The target is a winged helix-turn-helix transcriptional regulator from Actinomycetota.

Target sequence: MPSKTNDTSVQPAESHHEDTIRARPDELYELHARICKAIADPKRLCILNELRDGPRSVGEIASALGFSQPNTSQHLAILRSRGILTSSRSGPTIYYALRTTKVIEAVDLLREFMAEVLGGGDNLDAGVLEARAGR

Starting antibody Fv, numbered sequentially along each chain: VH: QVQLVQSGAEVKKPGSSVKVSCKASGYTFSFYQISWVRQAPGQGLEYLGYIFPRVDNTNYNDKFKGRVTITADKSTSTAYMELSSLRSEDTAVYYCARRDIKAEDRSLDVWGQGTMVTVSS VL: DVVMTQSPLSLPVTLGQPASISCRSSQSLLDLSGDTYLYWFQQRPGQSPRRLIYKVSNRASGVPDRFSGSGSGTDFTLKISRVEAEDVGVYYCMQTRQFPLTFGQGTKLEIK

Here is the predicted structure of the unmutated complex.
Amino acid sequence: MPSKTNDTSVQPAESHHEDTIRARPDELYELHARICKAIADPKRLCILNELRDGPRSVGEIASALGFSQPNTSQHLAILRSRGILTSSRSGPTIYYALRTTKVIEAVDLLREFMAEVLGGGDNLDAGVLEARAGR
Amino acid sequence: QVQLVQSGAEVKKPGSSVKVSCKASGYTFSFYQISWVRQAPGQGLEYLGYIFPRVDNTNYNDKFKGRVTITADKSTSTAYMELSSLRSEDTAVYYCARRDIKAEDRSLDVWGQGTMVTVSS
Amino acid sequence: DVVMTQSPLSLPVTLGQPASISCRSSQSLLDLSGDTYLYWFQQRPGQSPRRLIYKVSNRASGVPDRFSGSGSGTDFTLKISRVEAEDVGVYYCMQTRQFPLTFGQGTKLEIK
């Protein structure tokens, strides 16, 4: 059923009526996909986890995760360009923070879903930890 | 020696606001979070939110969002928590506590002495 | 929010006897990095809380070795091997895995 009936009062109007911005459905899915692509990387997921408790510098994140600073900086730039992180400067140091905690909450829900698919609350976490501990 | 010293007890009427101060000493104030936690009489602990003074980053428990504001003055090493639209249910001891998010333990490691806020008509 | 549930809420203990306090979380506190973000605090009468145990089992500086923590995932235990008079107070578990930080209801330890 075509749905061309709803917009007769919407003017093709100029920027004056942009106070209430409405994204079209295909634009919302594209934005959503862009956000998902930004978090679809193991290192970027680790970086997001390091930021859940507040702002950290590039050096602090790299040190905590055992990543190189250039690689960490590249991933932070991707996350910031997609609006997931903000940055702030204090003297010579740049701090990155989650724009909101919603992205990490979404990641946490995906982890819970994955644990359920594998048949138990901690099965995925336990398997990952065992592989890291010396496998 | 690391210390957090809070302002004195307050008695407030419903609908008013309270602002509690937390003066830090013995460490570099801007490098650590200051968190705020409250405890109603005979009750447990409830988290309000934090500030990271180095870049004025804050986060608030949604339960108090819109009523709580946490600020910091780096020049005096003092954090503030303001709670507006007070109700009798807001009667509690309010604590500030330091958190080092870079440390291994990442816990609330130093606490202020607490500030009793009484809301009564 | 992560719900933290303690039991018992009241714990009368004879001096010199062991005490055990349970804490359960509504979600796993285990992170993929291998850390588990479960903490214990002690609040003596009339005092501010003080940290006791961090990351399940690590004693904070100055905490006597009669205090120990254990557990994993969602189930955690604080034990006091021999209760002393100074141990009277309320004990809280806390999680930092997910904002906001949340506490258990508290367990009041009293000497019989």

Every structure and binding outcome here is a computer prediction, not a measurement.

## Candidate 1: heavy-chain F52L

Q: In the starting design, our first incumbent, heavy-chain F52 in CDR-H2 rests against target P55 and Y95. Does F52L strengthen or weaken the predicted complex?

A: It weakens the predicted complex greatly, leaving no reliable binding pose. Leucine is still hydrophobic, but probably cannot replace the broad, flat ring that suits proline and tyrosine neighbours. F52 stays.

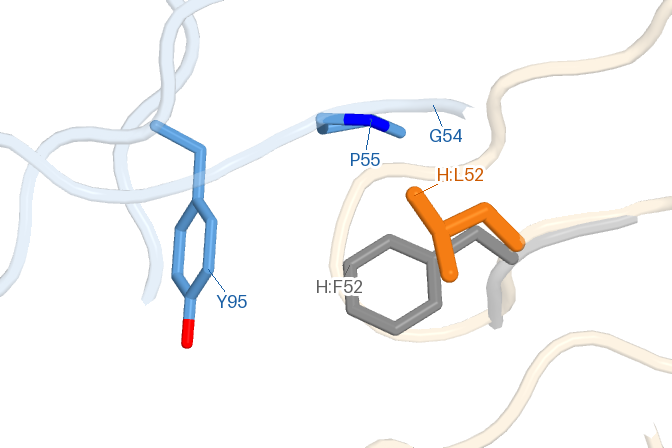
Heavy-chain F52L is overlaid on the earlier pose, with the old side chain gray, the new one orange and target G54, P55 and Y95 blue. Each close-up shows one of several predicted models, with close polar atoms joined by dashes; the text follows the consensus of the predictions, so the two can differ.

## Candidate 2: heavy-chain V55Y

Q: Heavy-chain V55, also in CDR-H2, nestles against target P55, S88 and Y95. What is the verdict on V55Y?

A: Unfavourable; predicted binding drops far below the incumbent's. The antibody cannot be placed with confidence, perhaps because tyrosine is too bulky for a space that fits valine.

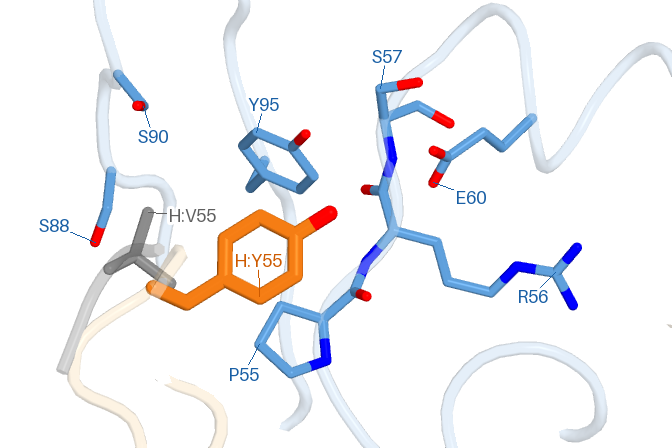
Heavy-chain V55Y is overlaid on the earlier pose near target P55, S88, S90 and Y95.

## Candidate 3: heavy-chain Q33R

Q: Heavy-chain Q33 in CDR-H1 hydrogen-bonds to the backbone of target D53. Is Q33R predicted to be affinity-enhancing, affinity-reducing or neutral?

A: Strongly affinity-reducing in the prediction, with no dependable pose. Arginine near an aspartate sounds attractive, but the existing bond is to the backbone, and a longer side chain may spoil its geometry.

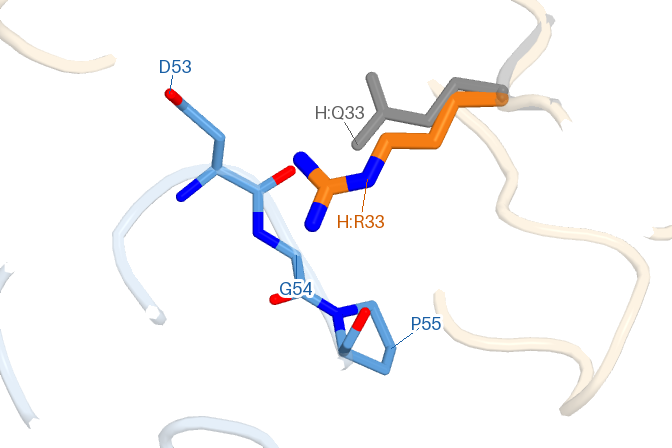
Heavy-chain Q33R is overlaid on the earlier pose beside target D53, G54 and P55.

## Candidate 4: heavy-chain Q33N

Q: Heavy-chain Q33N shortens the side chain that reaches the target's D53 backbone while keeping its amide. Would that make binding worse or better?

A: Far worse, by prediction, and the pose is again uncertain. With both longer and shorter replacements losing, glutamine's reach seems to matter. Q33 stays.

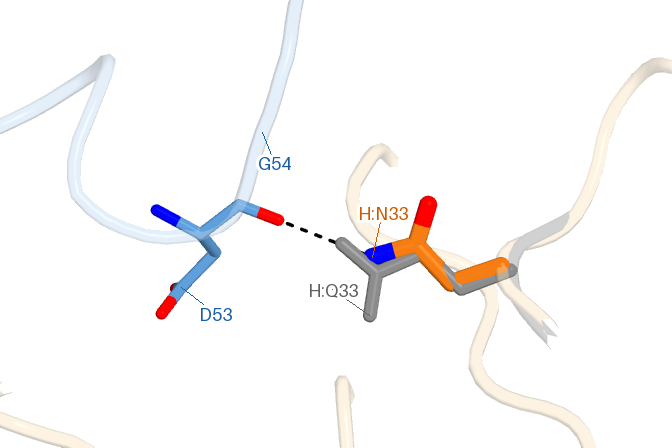
Heavy-chain Q33N is shown with target D53 and G54.

## Candidate 5: heavy-chain N59H

Q: Heavy-chain N59 in CDR-H2 only grazes target T101. Were the binder to carry N59H, how would it fare against the incumbent?

A: Likely far worse, and no convincing complex emerges. So faint a contact does not explain so large a loss. N59 stays.

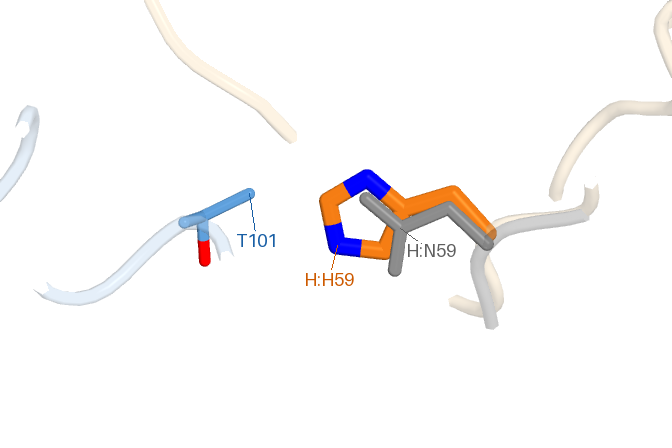
Heavy-chain N59H is shown with target T101.

## Candidate 6: light-chain R97D

Q: Light-chain R97 in CDR-L3 makes a backbone hydrogen bond to target R52 and a salt bridge with D108, but lies near the target's positive R52 and R111. Does R97D weaken the interaction?

A: Yes, the modelled interaction is much weaker, without a trustworthy pose. Aspartate might suit the target's arginines, but it probably repels D108 and offers little nonpolar surface. The incumbent stands.

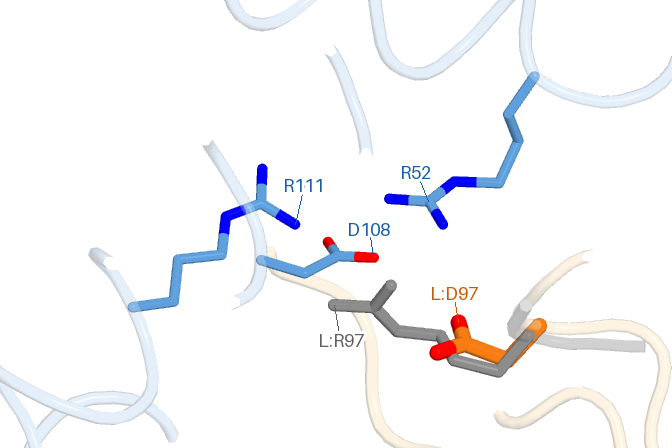
Light-chain R97D is overlaid on the earlier pose among target R52, D108 and R111.

## Candidate 7: heavy-chain N57F

Q: Heavy-chain N57 in CDR-H2 leans on target P55. Does N57F strengthen or weaken the predicted complex?

A: It strengthens the predicted complex greatly and joins the incumbent. Phenylalanine keeps the contact with target P55 and reaches A97, so covering this nonpolar patch likely helps. Elsewhere, heavy-chain R54 gains a backbone hydrogen bond to target S90, and light-chain D31 gains a salt bridge with target R52.

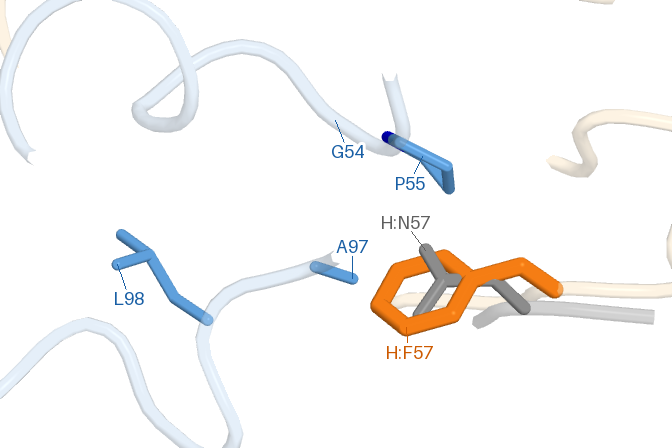
Heavy-chain N57F is shown with target G54, P55, A97 and L98.

## Candidate 8: light-chain Q27Y

Q: Light-chain Q27 in CDR-L1 just brushes target E112. What verdict does Q27Y earn?

A: Neutral; predicted binding is about flat. Tyrosine settles against target E112, while light-chain D31 loses its salt bridge with target R52. These changes may cancel, or neither may matter much. The incumbent keeps Q27.

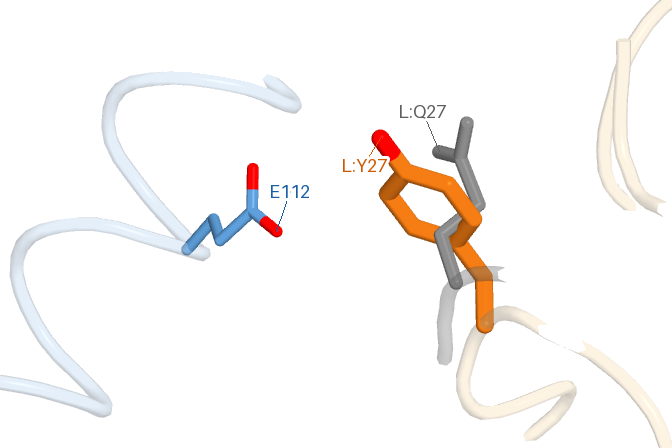
Light-chain Q27Y is shown with target E112.

## Candidate 9: heavy-chain R106Y

Q: Heavy-chain R106 in CDR-H3 forms salt bridges with target E50 and D53, close to the target's positive R56. Would you classify R106Y as enhancing, reducing or neutral for predicted affinity?

A: It sharply reduces predicted affinity, leaving the pose unresolved. Uncharged tyrosine cannot make those salt bridges, which apparently outweigh any repulsion from target R56. R106 stays.

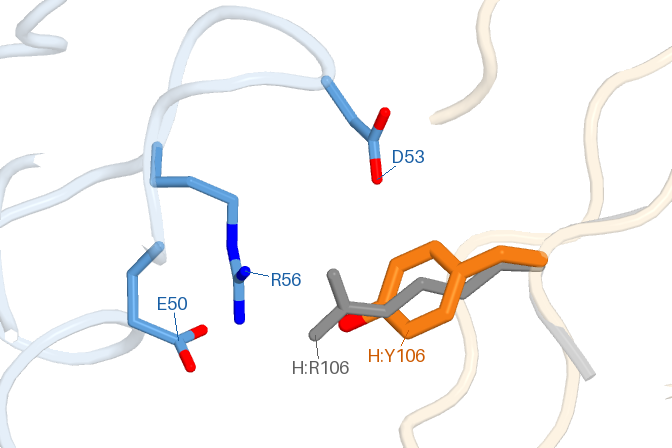
Heavy-chain R106Y is overlaid on the earlier pose near target E50, D53 and R56.

## Candidate 10: heavy-chain F57R

Q: Heavy-chain F57 now covers target P55 and A97. Would F57R make this a worse binder or a better one?

A: A much worse one, as computed, with no reliable placement. Phenylalanine beats both asparagine and arginine here, suggesting that the patch rewards a nonpolar surface more than length alone. F57 stays.

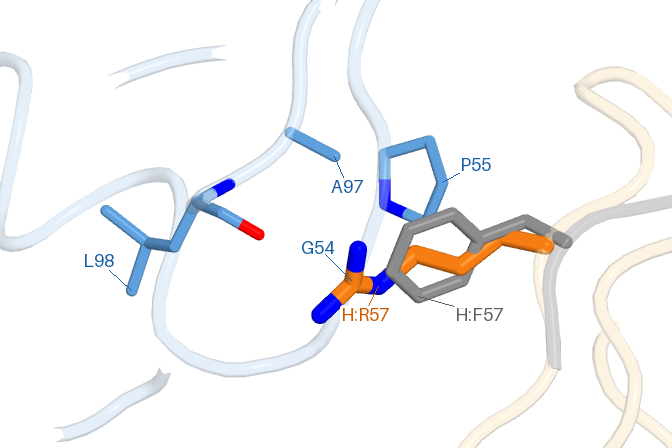
Heavy-chain F57R is overlaid on the earlier pose beside target G54, P55, A97 and L98.

## Candidate 11: heavy-chain V55E

Q: Heavy-chain V55 still touches target P55, S88 and Y95. With V55E, how would the binder compare with the incumbent?

A: It is expected to do far worse, and its pose is in doubt. Glutamate may force a charge into a snug space. Together with V55Y, this points to a need for something small and nonpolar, and valine stays.

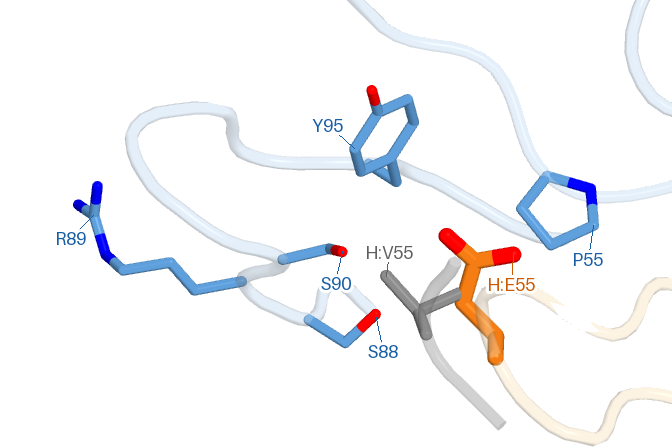
Heavy-chain V55E is shown with target P55, S88, R89, S90 and Y95.

## Candidate 12: light-chain R97L

Q: Light-chain R97 lies against target R52, bonds to it through the backbone and pairs with target D108, with R111 nearby. Does R97L weaken the interaction?

A: No, the predicted interaction tightens, and R97L is carried forward. Leucine keeps the backbone bond and touches target R52 and D108. It probably relieves repulsion from the arginines without aspartate's conflict with D108.

Light-chain S28 also gains a backbone hydrogen bond to target E112, and light-chain L32 meets target V107. Light-chain D31 settles against target N49 but loses its salt bridge with R52.

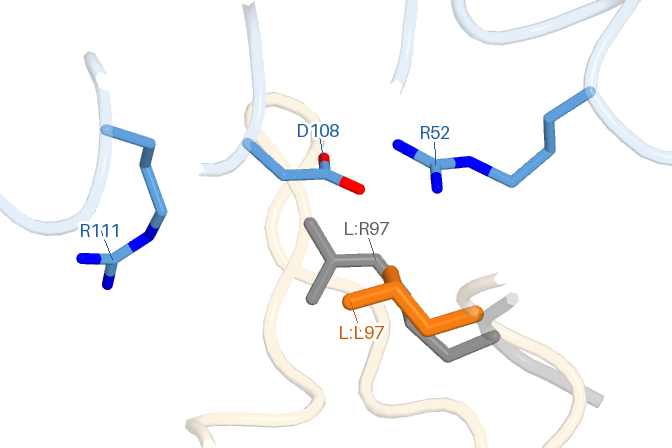
Light-chain R97L is shown with target R52, D108 and R111.

## Candidate 13: heavy-chain R54Y

Q: Heavy-chain R54 in CDR-H2 lies along target S90 and Y95, hydrogen-bonding to both, with a further backbone bond to S90. Does R54Y make the modelled complex stronger or weaker?

A: Much weaker in the prediction, with no credible pose. A rigid ring probably cannot reproduce arginine's flexible reach and hydrogen bonding. R54 stays.

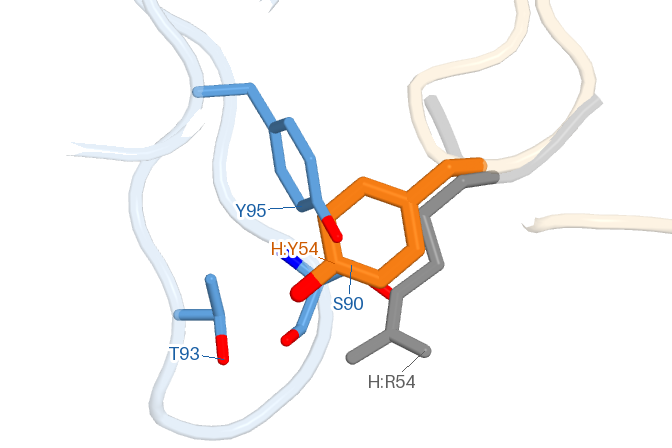
Heavy-chain R54Y is overlaid on the earlier pose near target S90, T93 and Y95.

## Candidate 14: light-chain Y37R

Q: Light-chain Y37 in CDR-L1 makes only glancing contact with target R52 and D53. What verdict would you give Y37R?

A: Favourable; predicted binding goes up, making this the incumbent. Arginine forms a salt bridge with target D53 and lies against R52. That bridge seems to outweigh both the like charge of R52 and the contacts lost elsewhere: heavy-chain V55 against target P55, and light-chain D31's hydrogen bond to target N49.

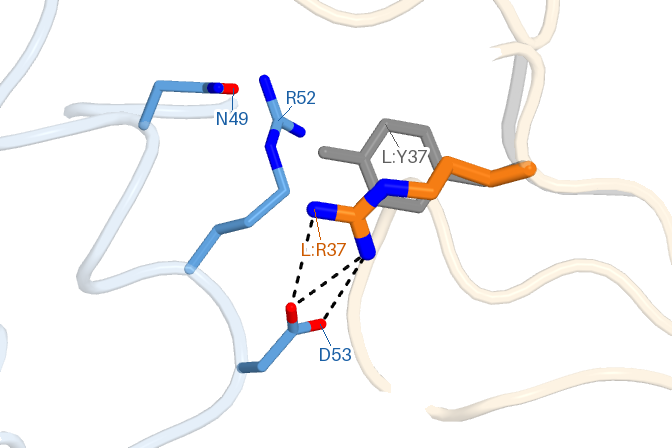
Light-chain Y37R is shown with target N49, R52 and D53.

## What this target wants

The best design combines heavy-chain N57F with light-chain Y37R+R97L. It is predicted to bind far better than the start, with a confidently modelled interface.

Final sequence: VH: QVQLVQSGAEVKKPGSSVKVSCKASGYTFSFYQISWVRQAPGQGLEYLGYIFPRVDFTNYNDKFKGRVTITADKSTSTAYMELSSLRSEDTAVYYCARRDIKAEDRSLDVWGQGTMVTVSS VL: DVVMTQSPLSLPVTLGQPASISCRSSQSLLDLSGDTRLYWFQQRPGQSPRRLIYKVSNRASGVPDRFSGSGSGTDFTLKISRVEAEDVGVYYCMQTLQFPLTFGQGTKLEIK

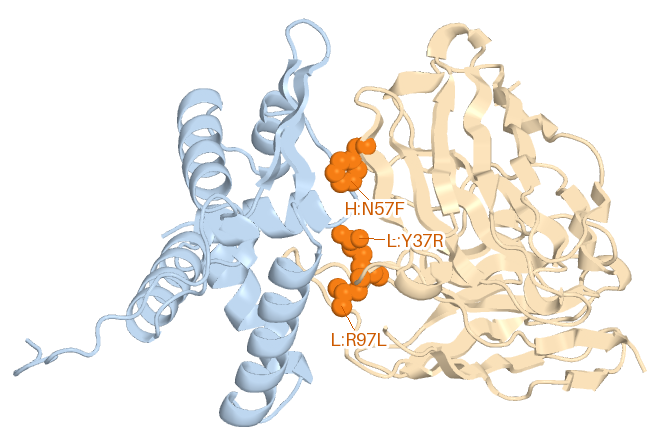
The whole final complex shows the target in pale blue and the binder in pale orange, with side chains that differ from the start as orange spheres.

The predictions favour nonpolar cover over the target's P55, Y95 and A97: aromatic rings at heavy-chain 52 and 57, and a compact valine at heavy-chain 55. Beside them, heavy-chain R54 supplies hydrogen bonds to target S90.

Around target D53, they favour positive charge from heavy-chain R99 and R106 and light-chain R37, with R106 also reaching target E50. Glutamine at heavy-chain 33 suits the D53 backbone. At light-chain 97, among the target's mixed charges at R52, D108 and R111, leucine is preferred to either charged residue tried.

The predictions argue against bulk or charge at heavy-chain 55, giving up the rings at 52 and 57, changing the reach at 33, and trading arginine for tyrosine at 54 or 106. Aspartate at light-chain 97 also fares badly, as does histidine at heavy-chain 59, where the original asparagine hardly meets the target.